Substitutions in an antibody Fv against an Actinomyces ruminicola DNA methyltransferase

The target is the site-specific DNA-methyltransferase (adenine-specific) of Actinomyces ruminicola.

Target sequence, possibly a single domain: MANQAELGQFFTPTAVARIMADLVHLPASGTLRVLDPGAGSGMLSAAVVDRVRRERPDVQVSVTAVELDQRLWPVLADTLADCAAESGVRTSLVKSDFVQWALHTDERFDVVIQNPPYHKKGVSILVPVGGG

Starting Fv, with the heavy chain (HC) and light chain (LC) each numbered sequentially: VH: QVQLVQSGAEVKKPGASVKVSCKASGYTSNLYFIHWVRQAPGQGLEWIGEFFIARGKPNYNEKFKSKATMTVDTSTNTAYMELSSLRSEDTAVYYCASSPVNGSFGILDYWGQGTLVTVSS VL: DIQMTQSPSSLSASVGDRVTITCSASSSIDYLYWYQQKPGKAPKLLIYDASNLQSGVPSRFSGSGSGTDYTFTISSLQPEDIATYYCQQYGLGRYTFGQGTKVEIK

The two are predicted to dock like this:
Amino acid sequence: MANQAELGQFFTPTAVARIMADLVHLPASGTLRVLDPGAGSGMLSAAVVDRVRRERPDVQVSVTAVELDQRLWPVLADTLADCAAESGVRTSLVKSDFVQWALHTDERFDVVIQNPPYHKKGVSILVPVGGG
Amino acid sequence: QVQLVQSGAEVKKPGASVKVSCKASGYTSNLYFIHWVRQAPGQGLEWIGEFFIARGKPNYNEKFKSKATMTVDTSTNTAYMELSSLRSEDTAVYYCASSPVNGSFGILDYWGQGTLVTVSS
Amino acid sequence: DIQMTQSPSSLSASVGDRVTITCSASSSIDYLYWYQQKPGKAPKLLIYDASNLQSGVPSRFSGSGSGTDYTFTISSLQPEDIATYYCQQYGLGRYTFGQGTKVEIK
């Protein structure tokens, strides 16, 4: 059997990441612009991309993943490359503090995804970012 | 900064194959696409396909799926396109172009100088 | 299978003239680009995402439009603008060029 990376466009996300991705409102067409402001290893971003490619193949996905911790950059880059191997997916890895980057960007996003700040694992309600 | 340099002109007979190269420099990572585009004499531009360097994954225009084979040599950062079973209608300039993974959807930022392939008996 | 139709296929204008080229899609598209190709040269990107000027491109070039109808304008034609201009769309892993518009000086 081929491993999960060889079988498709995405890693298999953890159950938590899949639950959080399932809460995202997907458009019927066009481009979904996703911001992952504390991307970590990219599991949330990958879960959203996987869901879009599976459920809305007519929707193009742009992921901007922000991560300050240089120890996470290699694994995040690898996750994003797997996502970008699928048609209709583009990715950007932003090596920055999110607040510093956000103060200087005029990019607009439809969805912001992130884990909650608490100790226990939970599902966050993701709120679309409707402007710069 | 990004530069794409293609192999030289080729003259071939019908039925032969040709392999065109495109050497990329100036990218700091393998997170980019190489595209192939052709232009027959006096004609417009026609997209052949794209290849994601980081994962070795091609996406062909269906019209060219049986004609063109795209590959890459990661040790030399050189993309290749092989055209098989050449006919006179395959006479064209063949361009490579590139775009980064974080660029706009469908953008073709940088272009090679083109490779003329002439197919004549 | 999106078809892109440019109009006109060729034009001749004087230095200083305003030049307008249109590109029509067979159905609504999200991403459109304009390229300049001078004789014997590779295409060069001028306009990205329908209306954004690529770095280093003179401000006399502009683009506009959405949906199925897009316009490319040279506000004051210069001798170095002799070229063929192409629109190009992208959608769902597919790239389509218009047939081109040849621009010449009278």

All structures and changes in binding described here are computed predictions, not measurements.

Step 1. LC Tyr90Met, in CDR-L3, appears strongly detrimental to predicted binding relative to the template (the best design so far, here the starting Fv). The tyrosine hydrogen-bonds to the backbone of target Gly88, in a loop, whereas the variant cannot be placed on the target with confidence. Methionine has neither the ring nor the hydroxyl, which may explain the loss. The template is unchanged.

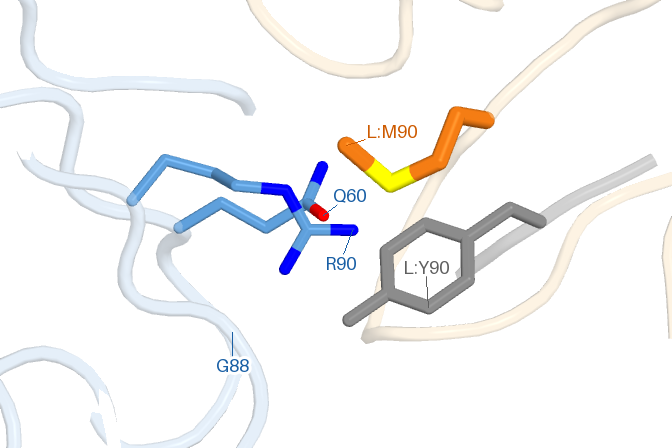
LC Tyr90Met beside target Gln60, Gly88 and Arg90, with the old side chain in gray, the new one in orange and target residues in blue. Dashes in these pictures mark polar contacts in a single prediction; the text counts only contacts that most of the models share.

Step 2. Predicted affinity for the HC Arg55Lys/Val101Ala variant falls sharply. In CDR-H2, Arg55 lies against a target helix, forming salt bridges with Asp78 and Asp82, hydrogen-bonding to the Asp78 backbone and contacting Ala81 and Ala85. In CDR-H3, Val101 shares a backbone hydrogen bond with target Thr91. The variant yields no reliable complex, and this step cannot apportion the loss between the substitutions. Both are set aside.

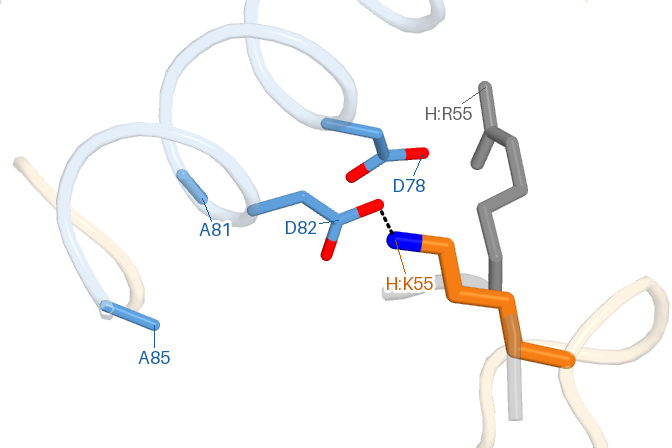
HC Arg55Lys with target Asp78, Ala81, Asp82 and Ala85.

Step 3. As a result of HC Val101Ala alone, computed affinity decreases steeply, so this substitution could account for the preceding loss. No bound arrangement is well supported. Alanine retains the backbone atoms that bond to target Thr91, so that contact does not explain the result, although an effect on CDR-H3 conformation is possible. Valine stays.

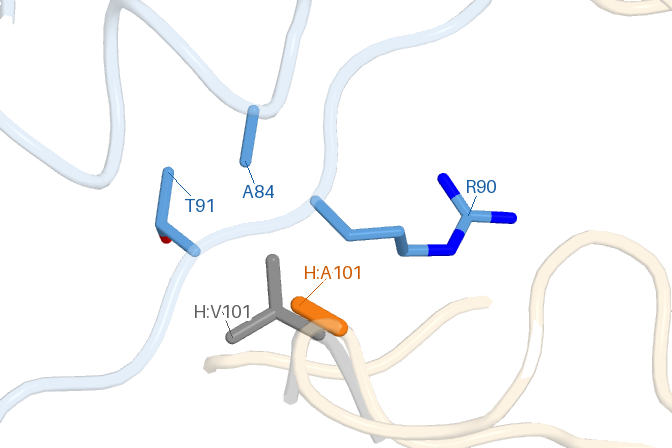
HC Val101Ala near target Ala84, Arg90 and Thr91.

Step 4. The HC Phe52Arg variant is predicted to associate with the target far less readily than the template. This CDR-H2 phenylalanine rests on target Ala81, Ala84 and Ala85, a nonpolar patch on the helix. A flexible, charged arginine is probably a poor match for those methyl groups, though its own contacts cannot be assigned. The substitution is dropped.

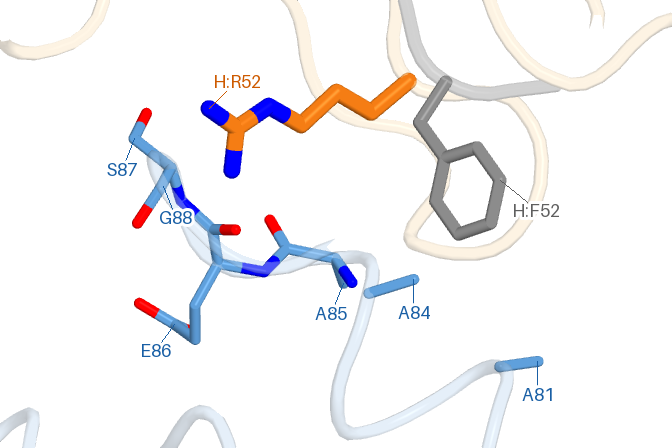
HC Phe52Arg overlaid on the template's pose, with target Ala81 and Ala84 through Gly88.

Step 5. HC Phe52Trp/LC Tyr90Phe appears highly unfavorable for modelled binding and gives no dependable structure. Tryptophan may be too bulky for the target's alanine patch, while phenylalanine lacks the hydroxyl needed to bond to target Gly88. Either change or both could be responsible, and neither is kept.

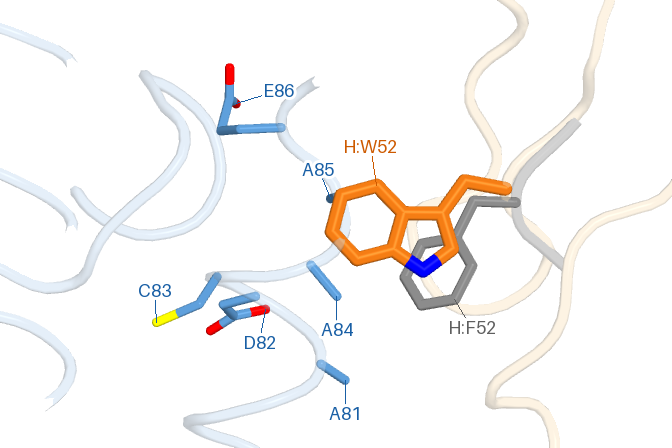
HC Phe52Trp overlaid on the template's pose, with target Ala81 through Glu86.

Step 6. Predicted affinity drops greatly with HC Leu31Asp, in CDR-H1. The leucine only grazes target Ala81, and the variant's placement is uncertain, so direct contacts offer little explanation. One possibility is that added negative charge near the acidic target helix is poorly tolerated in this background. Leucine is retained.

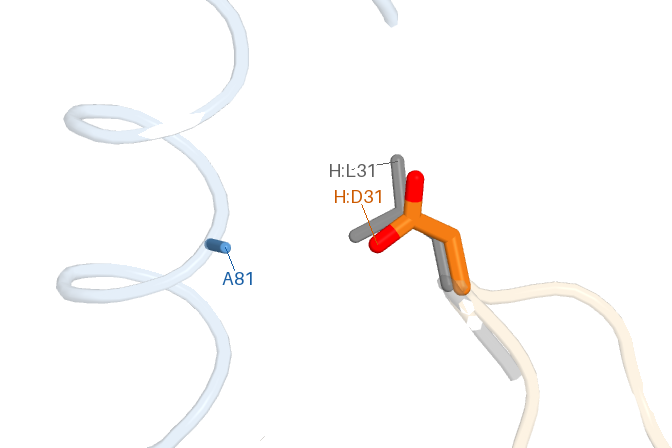
HC Leu31Asp overlaid on the template's pose, with target Ala81.

Step 7. With HC Val101Asn/LC Tyr31His, computed affinity roughly holds. HC Asn101 loses the backbone bond to target Thr91 and only brushes it, but HC Tyr32 and the HC Gly103 backbone gain hydrogen bonds to that residue. In CDR-L1, His31 preserves the tyrosine's hydrogen bond to target Thr31 and also bonds to target Gln60. Meanwhile, HC Arg55 and Lys57 lose their packing against target Ala85, and HC Lys57 loses its salt bridge to target Glu86. These gains and losses plausibly cancel, and the template stands.

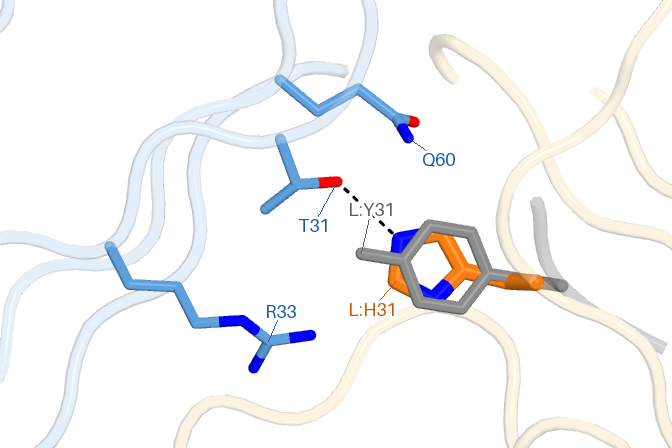
LC Tyr31His with target Thr31, Arg33 and Gln60.

Step 8. The HC Leu31Asp/Arg55Lys variant is expected to associate about as readily as the template. HC Asp31, like leucine, makes only marginal contact with target Ala81. HC Lys55 keeps the salt bridges and alanine contacts of arginine, gives up the bond to the target Asp78 backbone and adds packing against target Asp82. Comparison with step 6 suggests that lysine offsets the cost of the aspartate. The pair is not adopted.

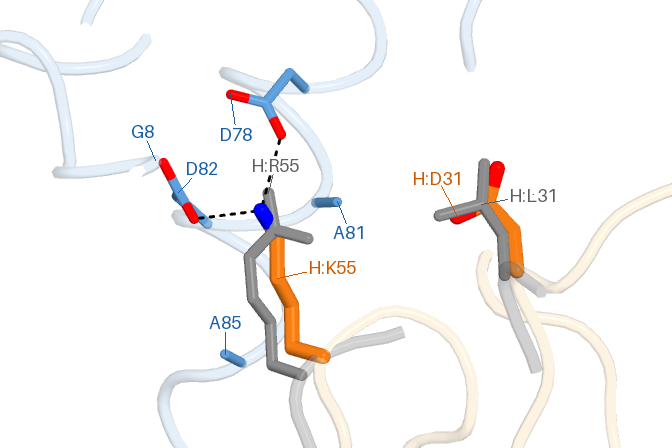
HC Leu31Asp/Arg55Lys with target Gly8, Asp78, Ala81, Asp82 and Ala85.

Step 9. HC Arg55Tyr appears severely detrimental to predicted binding and is rejected. No credible complex emerges. Tyrosine cannot form the salt bridges to target Asp78 and Asp82 that both arginine and lysine make, which suggests that this position needs a positive charge.

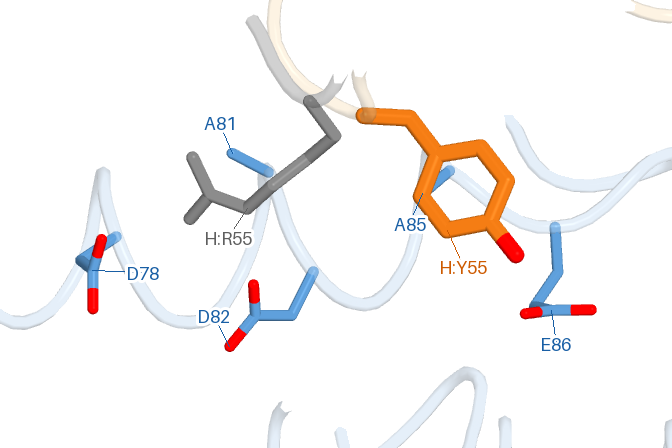
HC Arg55Tyr overlaid on the template's pose, with target Asp78, Ala81, Asp82, Ala85 and Glu86.

Step 10. Predicted affinity for the HC Phe33Val/LC Tyr95Met variant is much lower. Both original residues engage target Arg90, on a strand: Phe33 of CDR-H1 packs against it, and Tyr95 of CDR-L3 hydrogen-bonds to it. The replacements probably leave this arginine poorly held, but the binding geometry is unresolved and their effects cannot be separated. Both are discarded.

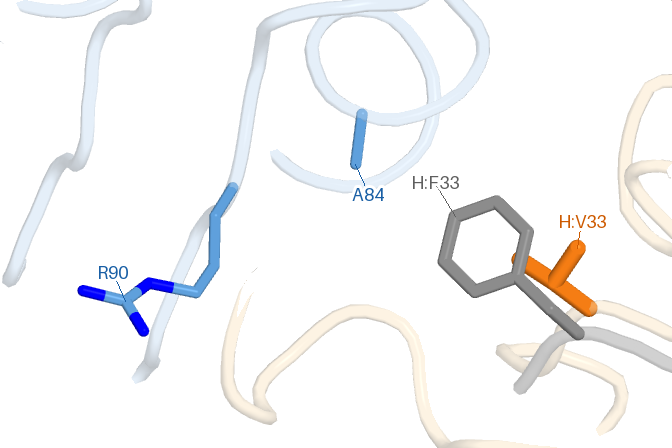
HC Phe33Val near target Ala84 and Arg90.

Step 11. As a result of HC Arg55Lys/LC Gly91Asn, computed affinity increases greatly. HC Lys55 again forms salt bridges with target Asp78 and Asp82, trading the backbone hydrogen bond for packing against Asp82. In CDR-L3, Asn91 only skims target Gln60, as glycine does. These small differences do not explain so large a gain, and neither substitution is tested alone. The double variant becomes the template.

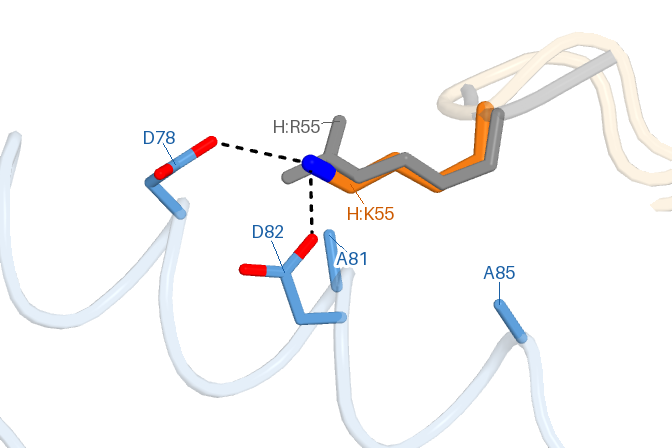
HC Arg55Lys beside target Asp78, Ala81, Asp82 and Ala85.

Step 12. With HC Val101Ala added to the new template, the Fv is predicted to associate far less readily. Valine still shares its backbone bond with target Thr91, while the alanine variant again has no trustworthy placement. The penalty thus persists across backgrounds, perhaps because so small a side chain fails to support the loop. The substitution is not kept.

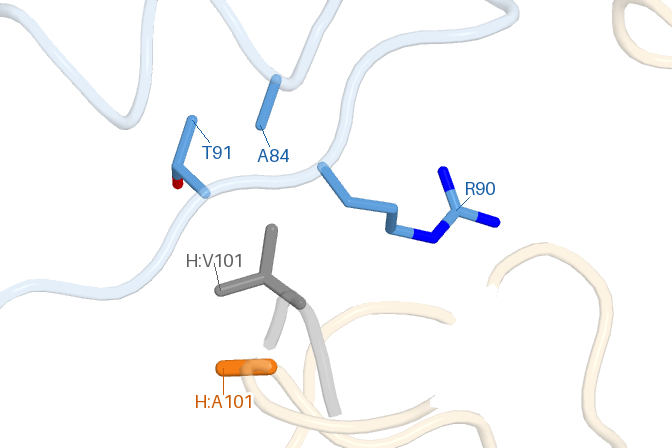
HC Val101Ala overlaid on the template's pose, with target Ala84, Arg90 and Thr91.

Step 13. HC Phe33Leu appears very damaging to modelled binding and leaves the complex poorly defined. Leucine is hydrophobic but lacks the flat ring that meets target Arg90. Together with step 10, this suggests a need for an aromatic face, possibly for a cation–π interaction. Phenylalanine remains.

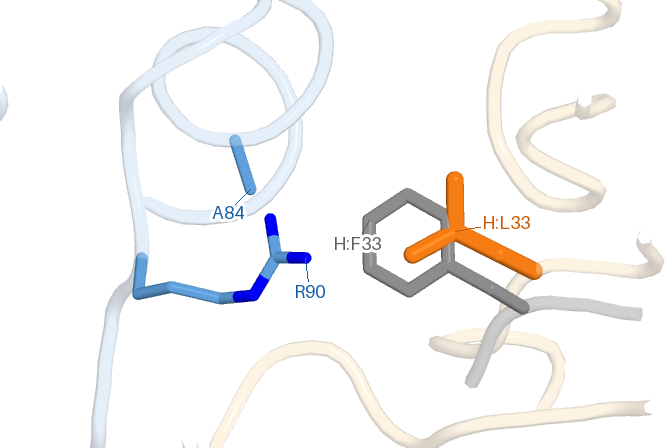
HC Phe33Leu near target Ala84 and Arg90.

Step 14. Predicted affinity for the LC Leu92Tyr variant declines steeply. This CDR-L3 leucine sits against target Asp58 and Gln60, and its backbone hydrogen-bonds to the latter. The larger tyrosine may not fit without displacing that backbone, although there is no reliable structure to show this. The template keeps leucine.

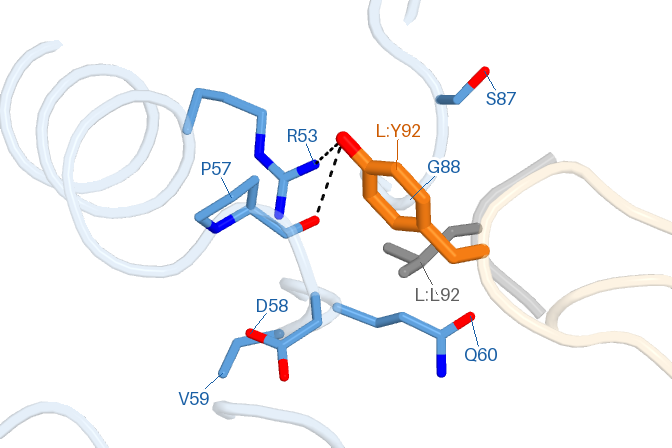
LC Leu92Tyr with target Arg53, Pro57 through Gln60, Ser87 and Gly88.

Step 15. Following LC Tyr90Arg, expected affinity decreases sharply. In the template, the tyrosine lies against target Gln60 as well as bonding to the Gly88 backbone, whereas the arginine's contacts cannot be established. Like methionine, arginine presumably fails to reproduce a hydroxyl positioned by a rigid ring, and nearby target Arg90 may also repel it. Tyrosine is retained.

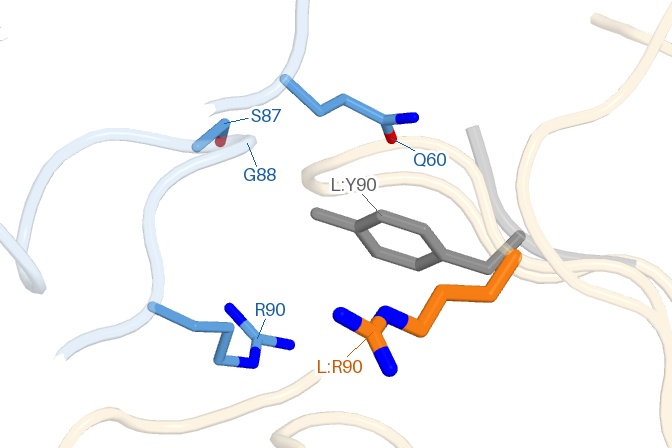
LC Tyr90Arg overlaid on the template's pose, with target Gln60, Ser87, Gly88 and Arg90.

Step 16. The LC Asp30Glu variant is predicted to associate more readily than the template. The CDR-L1 aspartate scarcely reaches target Gly30, Thr31 and Gln60. Glutamate packs against target Gly30, hydrogen-bonds to the backbone and side chain of target Thr31, and forms a salt bridge with target Arg33. Because the charge is unchanged, the gain probably comes from the reach of the extra methylene group. The substitution is carried forward.

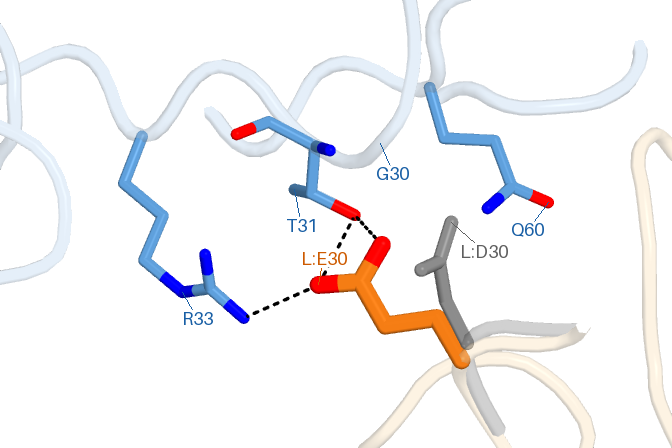
LC Asp30Glu with target Gly30, Thr31, Arg33 and Gln60.

The best design overall carries HC Arg55Lys/LC Asp30Glu/LC Gly91Asn. It is predicted to bind far better than the starting Fv, with moderate confidence in the modelled interface.

Final sequence: VH: QVQLVQSGAEVKKPGASVKVSCKASGYTSNLYFIHWVRQAPGQGLEWIGEFFIAKGKPNYNEKFKSKATMTVDTSTNTAYMELSSLRSEDTAVYYCASSPVNGSFGILDYWGQGTLVTVSS VL: DIQMTQSPSSLSASVGDRVTITCSASSSIEYLYWYQQKPGKAPKLLIYDASNLQSGVPSRFSGSGSGTDYTFTISSLQPEDIATYYCQQYNLGRYTFGQGTKVEIK

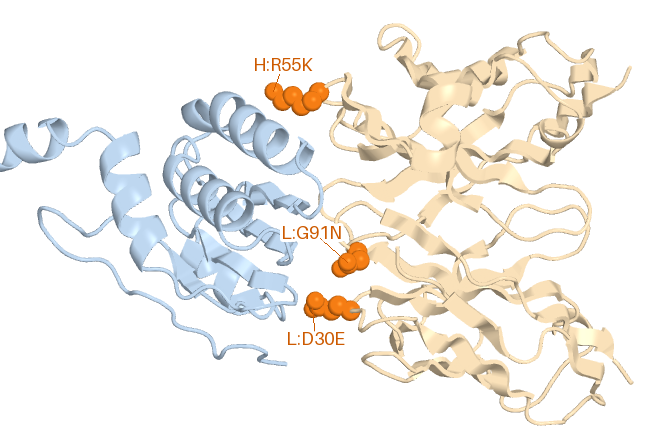
The whole final complex, with the target in pale blue, the Fv in pale orange and the side chains that differ from the start as orange spheres.

Against the target helix, the predictions favor a positive charge at HC 55 for Asp78 and Asp82, and phenylalanine at HC 52 for the alanine patch. The best combination pairs HC Lys55 with LC Asn91, whose own contribution is unknown. Around target Arg90, the predictions favor an aromatic ring at HC 33, accompanied by the hydrogen-bonding LC Tyr95. They also favor LC Tyr90 and Leu92 for target Gly88, Gln60 and Asp58, and a long acidic side chain at LC 30 to reach target Thr31 and Arg33. CDR-H3 bonds to target Thr91 through the backbones of HC Val101 and Asn102, while HC Phe105, which is never varied, spans target Gln60 to Ser62 and Gly88 to Arg90.

The predictions disfavor alanine at HC 101, leucine at HC 33, arginine at HC 52, tyrosine at HC 55 or LC 92, methionine or arginine at LC 90, and aspartate at HC 31 while HC Arg55 is present. At the charged positions HC 55 and LC 30, the best design keeps the charge and changes only the length or shape of the side chain that carries it.